Engineer: The target is a bacterial cystatin domain-containing protein: MSNSTNLVGAFSPYTCKMSAEAEGAFKEAVDGLLGVTYSPVAVSQQVVAGMNYKFFCNTQAATRYPNNGAAIVSVYKPLKGAAHITHIQEV

The starting nanobody, numbered sequentially: EVQLVESGGGLVQPGGSLRLSCTTSTSLSSLHYVGWYRQAPGKQRELVASINNRGRAIYADSMKGRFTISRDNARNTVFLEMNNLTTEDTAVYYCNALALSYSGRYRRYWGQGTQVTVSS

All structures and binding effects here are computed, not measured.

The first trial puts glutamate in place of the binder's Arg108, which hydrogen-bonds to the backbone of target Ile85 and Thr86. What happens?

Analyst: Computed binding is about unchanged, so the starting design remains the current lead. Glu108 bonds to target His87 and Ile88 instead, while some contacts with target Gly32 disappear. Gains and losses may cancel.

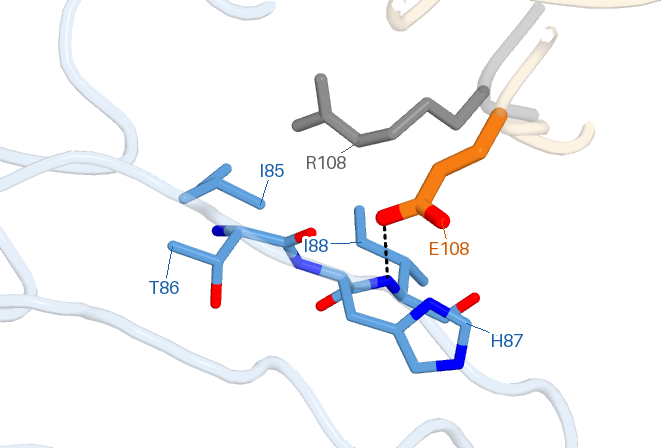
Glutamate in place of Arg108 near target Ile85 to Ile88, with the old side chain gray, the new orange and the target blue. These views use one predicted model apiece and draw its polar contacts as dashes; the text follows the consensus of the predictions, so the two can differ.

Engineer: Next come phenylalanine in place of His32, leucine in place of Tyr33 and histidine in place of Leu100. His32 bonds to the target's Ala29 backbone and rests against its Gly32 and Leu33. Tyr33 grazes target Ala29 and His84, and Leu100 grazes target Leu34 to Val36.

Analyst: Together they are predicted to destabilize the complex. No reliable pose emerges, and no single edit can be blamed.

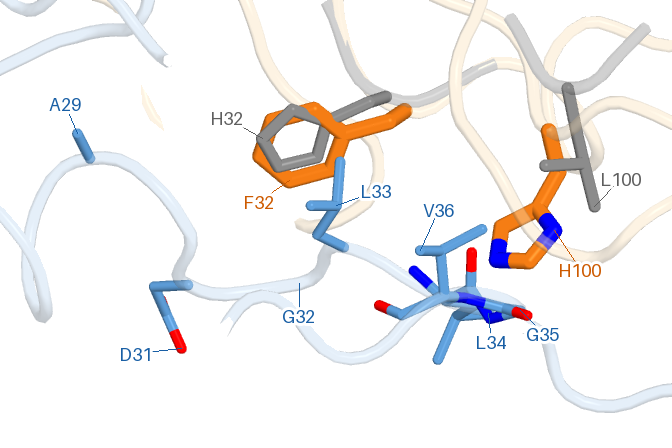
Phenylalanine at 32 and histidine at 100, overlaid on the earlier pose near target Ala29 and Asp31 to Val36.

Engineer: What about glutamate in place of Asn53, which bonds to the backbone of target Gly32?

Analyst: Computed binding goes down, and the pose is uncertain. Glutamate cannot donate a hydrogen bond as asparagine does, which may explain it.

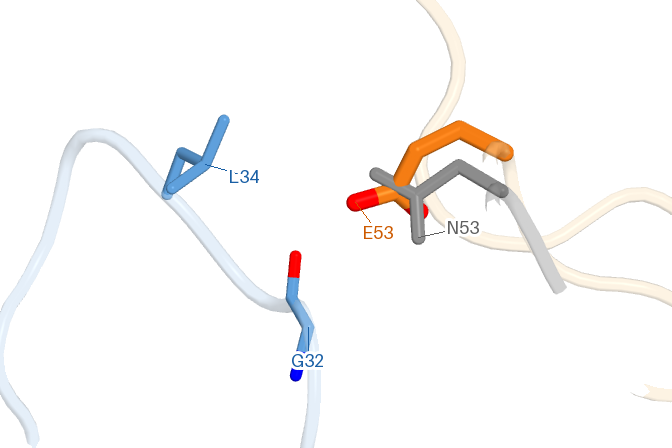
Glutamate in place of Asn53 near target Gly32 and Leu34.

Engineer: And phenylalanine in place of Leu100, which only brushes target Leu34, Gly35 and Val36?

Analyst: That variant is predicted to bind more weakly, with no dependable pose. Leucine's faint contacts don't explain why.

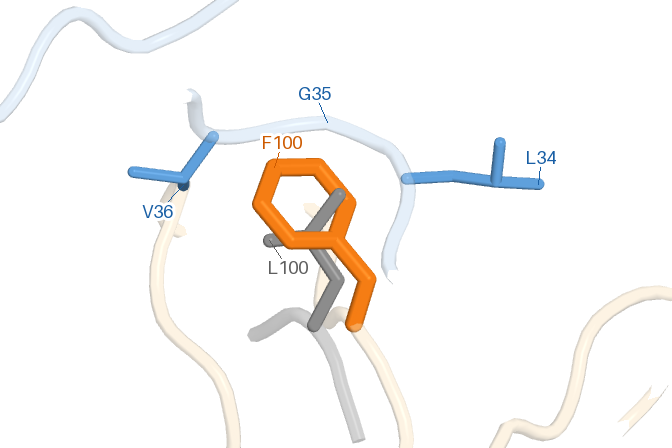
Phenylalanine in place of Leu100 near target Leu34 to Val36.

Engineer: Suppose that edit joins phenylalanine in place of Tyr33 and leucine in place of Ile58. Tyr33 skims target Ala29 and His84, and Ile58 leans on that histidine.

Analyst: The combination is inferior by the score and cannot be placed reliably. Phe100 is unfavorable alone in the predictions, so this says little about the other two.

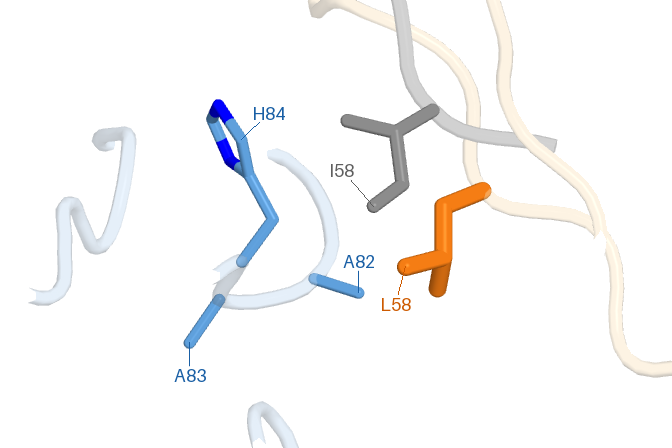
Leucine in place of Ile58 near target Ala82 to His84.

Engineer: Tyr106 lies against target Leu33, Leu34, Val36, Tyr38 and Ile88, and bonds to the Leu34 backbone. How does phenylalanine in its place fare?

Analyst: It is computed to be unfavorable, and the pose becomes doubtful. Only a hydroxyl is removed, so this largely greasy patch probably wants a hydrogen-bonding group too.

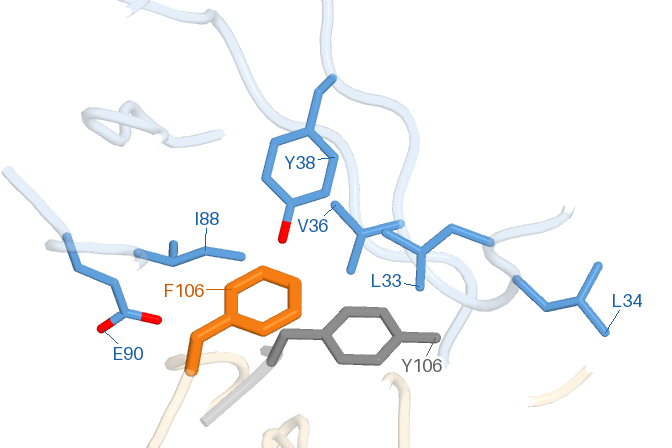
Phenylalanine in place of Tyr106 near target Leu33, Leu34, Val36, Tyr38 and Ile88.

Engineer: What about tyrosine in place of Ile58, the residue leaning on target His84?

Analyst: Computed binding falls, without a trustworthy pose. The ring may be too bulky there.

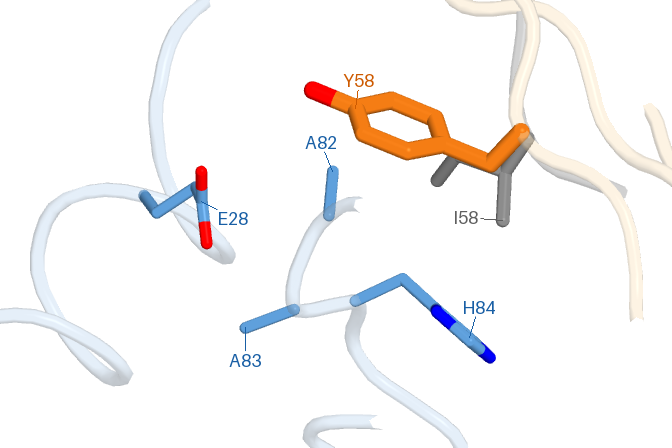
Tyrosine in place of Ile58, overlaid on the earlier pose near target Glu28 and Ala82 to His84.

Engineer: And arginine in place of His32, which contacts target Ala29, Gly32 and Leu33?

Analyst: This edit is predicted to destabilize the complex, leaving its arrangement unclear. Arginine can donate hydrogen bonds, but may be too long to reproduce histidine's bond to the Ala29 backbone.

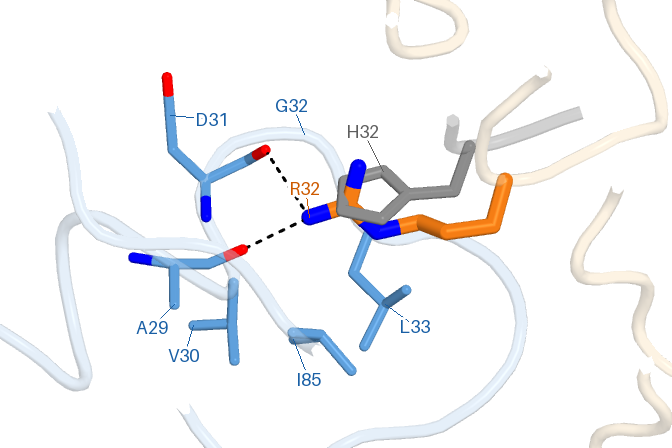
Arginine in place of His32 near target Ala29 to Leu33.

Engineer: Now take alanine in place of Ile58, histidine in place of Tyr106 and glutamate in place of Arg108. The old residues touch target His84, the patch around Leu33, and the Ile85 and Thr86 backbone, respectively.

Analyst: This variant is predicted to bind more tightly and becomes the current lead, with all three edits. His106 keeps the bond to target Leu34 and adds one to Tyr38. Ala58 touches target Ala82, Glu108 bonds to target His87, and binder Tyr33 now engages His84 and Ile85. A smaller polar ring may suit the patch, but credit cannot be divided, and Glu108 alone was neutral.

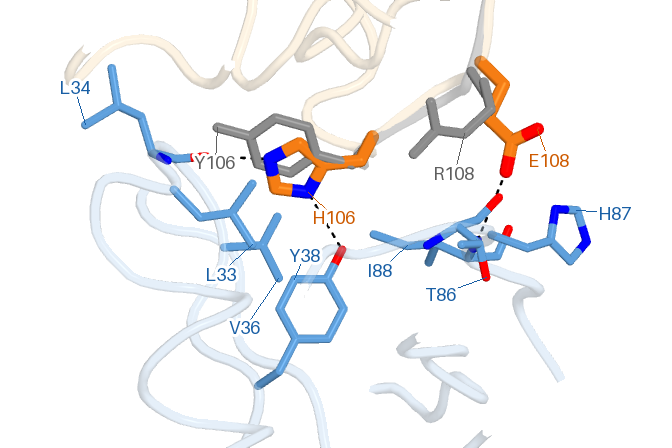
Histidine at 106 and glutamate at 108 near target Leu33, Leu34, Tyr38, His87 and Ile88.

Engineer: On that design, what does phenylalanine in place of His32 do? The histidine still contacts target Ala29 and Leu33.

Analyst: Computed binding drops sharply, and no credible pose remains. Phenylalanine cannot make the bond to Ala29. Given the arginine result, both polarity and shape seem to matter.

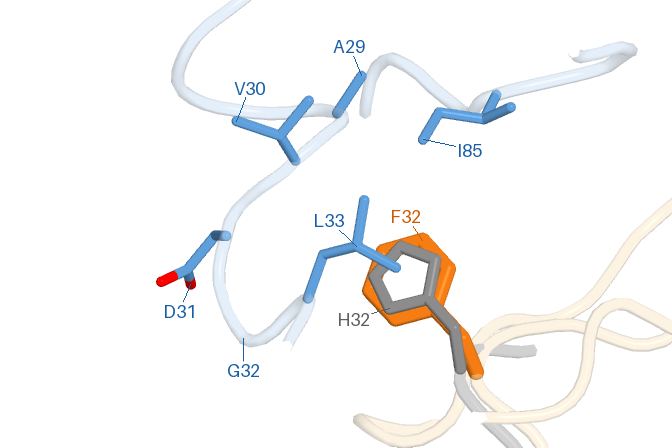
Phenylalanine in place of His32 near target Ala29 to Leu33.

Engineer: Next is glutamine in place of Tyr33, which sits against target His84 and Ile85 and bonds to the latter's backbone.

Analyst: Glutamine is computed to be favorable and joins the current lead. It keeps those contacts, and binder Ala58 reaches His84, though Arg56 loses a salt bridge to target Glu28. A slimmer, flexible hydrogen-bonding group may fit this strand more easily.

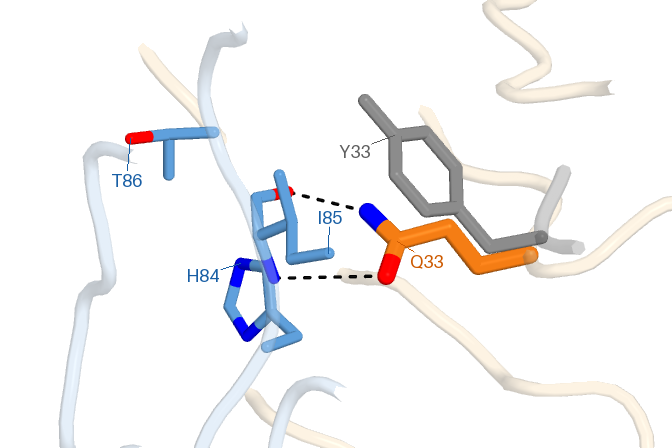
Glutamine in place of Tyr33 near target His84 to Thr86.

Engineer: What about tryptophan in place of His106, which fills the patch and bonds to target Leu34 and Tyr38?

Analyst: It is predicted to bind far more weakly, with no convincing pose. The double ring is probably too large to preserve those bonds.

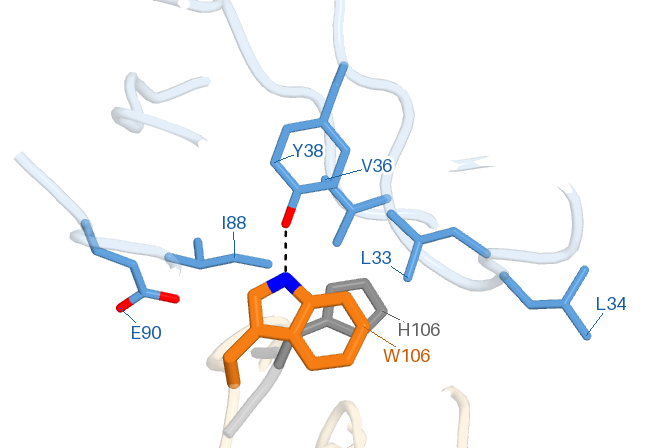
Tryptophan in place of His106 near target Leu33, Leu34, Val36, Tyr38 and Ile88.

Engineer: And isoleucine in place of Ala57, whose backbone pairs with that of target Ala82?

Analyst: The edit is predicted to stabilize the complex, so the current lead takes it. The pairing persists, and binder Ser50 regains a bond to target His84. Isoleucine adds no contact itself, but side chains branched at the beta carbon favor strands, which may steady the pairing.

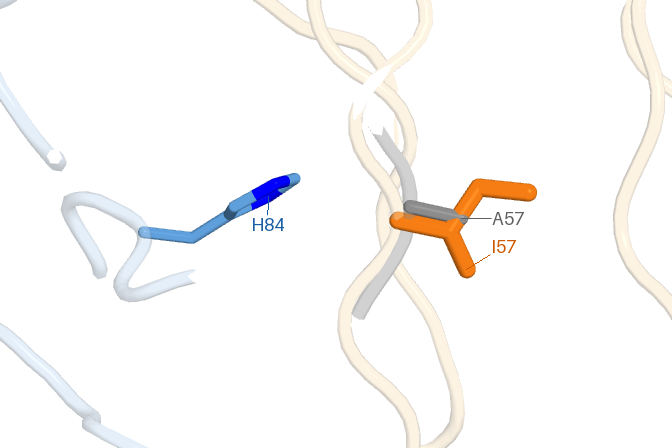
Isoleucine in place of Ala57 near target His84.

Engineer: Asn52 rests against target His84. What does aspartate in its place do?

Analyst: Computed binding goes up, and Asp52 is carried forward. Its backbone bonds to His84, while Ser50 loses its bond there and binder Arg56 gains one to the target's Glu28 backbone. The loop may settle better, though the contacts show no clear role for the charge.

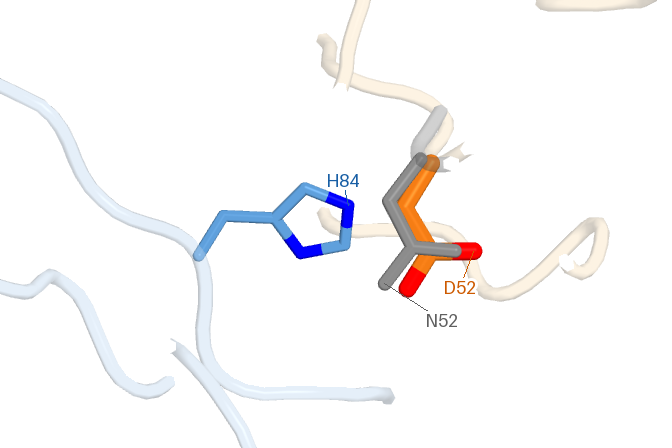
Aspartate in place of Asn52 near target His84.

Engineer: How about leucine in place of Ala58, now touching target Pro78 and His84?

Analyst: That is inferior by the score. Leu58 additionally reaches target Tyr76, but binder Leu47 loses its contact there, and Asp52 loses its bond to His84. Extra bulk seems to displace neighbors, consistent with the tyrosine result.

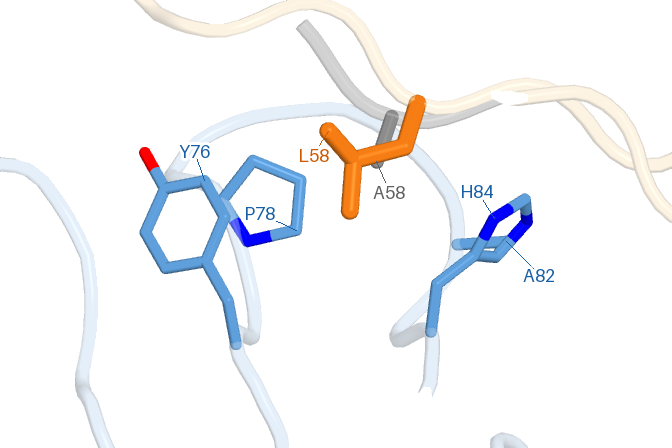
Leucine in place of Ala58 near target Tyr76, Pro78, Ala82 and His84.

Engineer: Consider tryptophan in place of Ile51, phenylalanine in place of Arg54 and aspartate in place of Glu108. Ile51 hardly meets target His84, Arg54 forms a salt bridge with target Asp31, and Glu108 bonds to target His87.

Analyst: The set is computed to be strongly unfavorable, and the pose is unresolved. Losing the salt bridge, adding bulk or shortening the acid could each contribute.

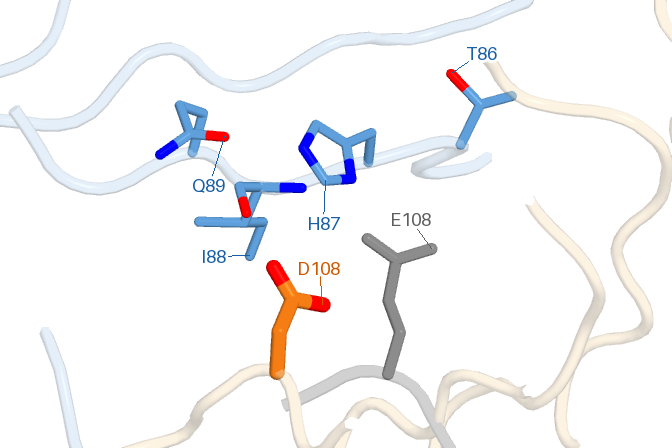
Aspartate in place of Glu108 near target Thr86 to Gln89.

Engineer: And valine in place of Ile57, backbone partner of target Ala82?

Analyst: Computed binding stays about level, so the current lead keeps isoleucine. The pairing survives, and valine is also beta-branched, which fits the strand explanation.

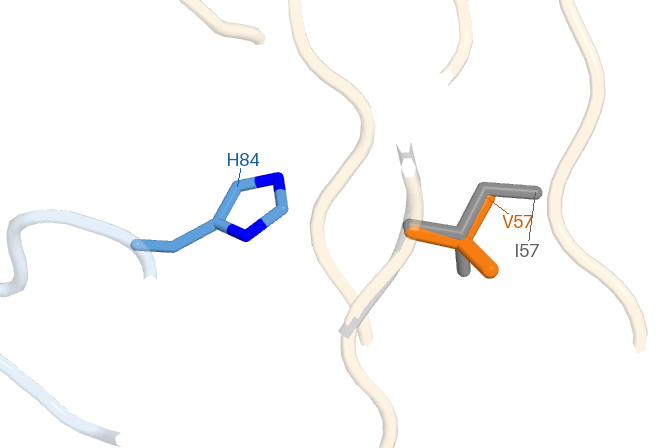
Valine in place of Ile57 near target His84.

Engineer: What about leucine in place of Gln33, phenylalanine in place of Leu100 and leucine in place of His106? Gln33 bonds to target Ile85, Leu100 touches target Gly35, and His106 bonds to target Leu34 and Tyr38.

Analyst: Computed binding goes down steeply, with no reliable pose. The leucines cannot make those side-chain hydrogen bonds, a plausible cause, but Phe100 may share the blame.

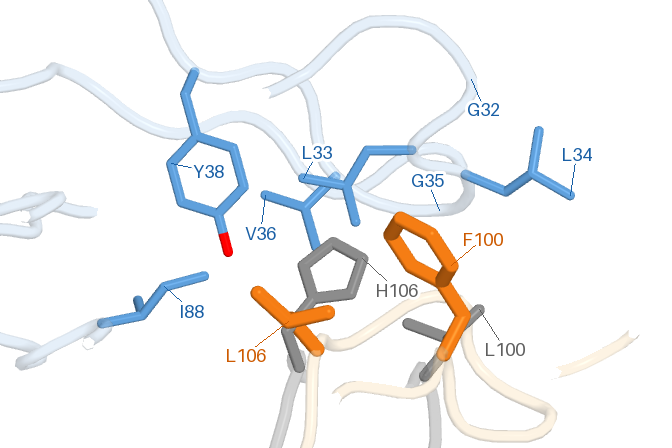
Leucine at 106 and phenylalanine at 100, overlaid on the earlier pose near target Gly32 to Val36, Tyr38 and Ile88.

Engineer: Which design comes out best overall?

Analyst: The one carrying Gln33, Asp52, Ile57, Ala58, His106 and Glu108. It is predicted to bind far more tightly than the start, with a confidently modelled interface: EVQLVESGGGLVQPGGSLRLSCTTSTSLSSLHQVGWYRQAPGKQRELVASIDNRGRIAYADSMKGRFTISRDNARNTVFLEMNNLTTEDTAVYYCNALALSYSGRHREYWGQGTQVTVSS

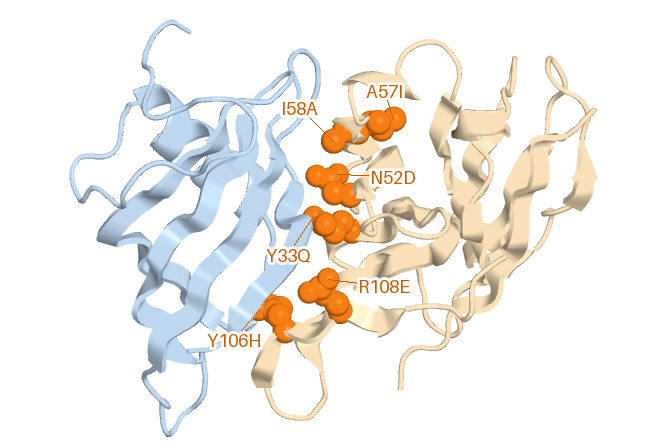
The final complex, with the target pale blue, the binder pale orange and changed side chains as orange spheres.

Engineer: What does this target want from a binder?

Analyst: The predictions favor hydrogen bonds to its exposed backbone, made by side chains that fit closely. In the binder, that means histidine at 32 for target Ala29, glutamine at 33 for Ile85, asparagine at 53 near Gly32, and a modest polar ring at 106 for the patch around Leu34 and Tyr38.

Near target Ala82 and His84, they favor aspartate at 52, a beta-branched residue at 57 and a small one at 58. Binder Arg54 and Arg56 pair with target Asp31, Arg105 with Glu90, and Glu108 with His87, though none is shown to help on its own.

They argue against bulk at 58, phenylalanine at 100, tryptophan at 106, and trading the hydrogen-bonding groups at 32 or 106 for purely greasy ones.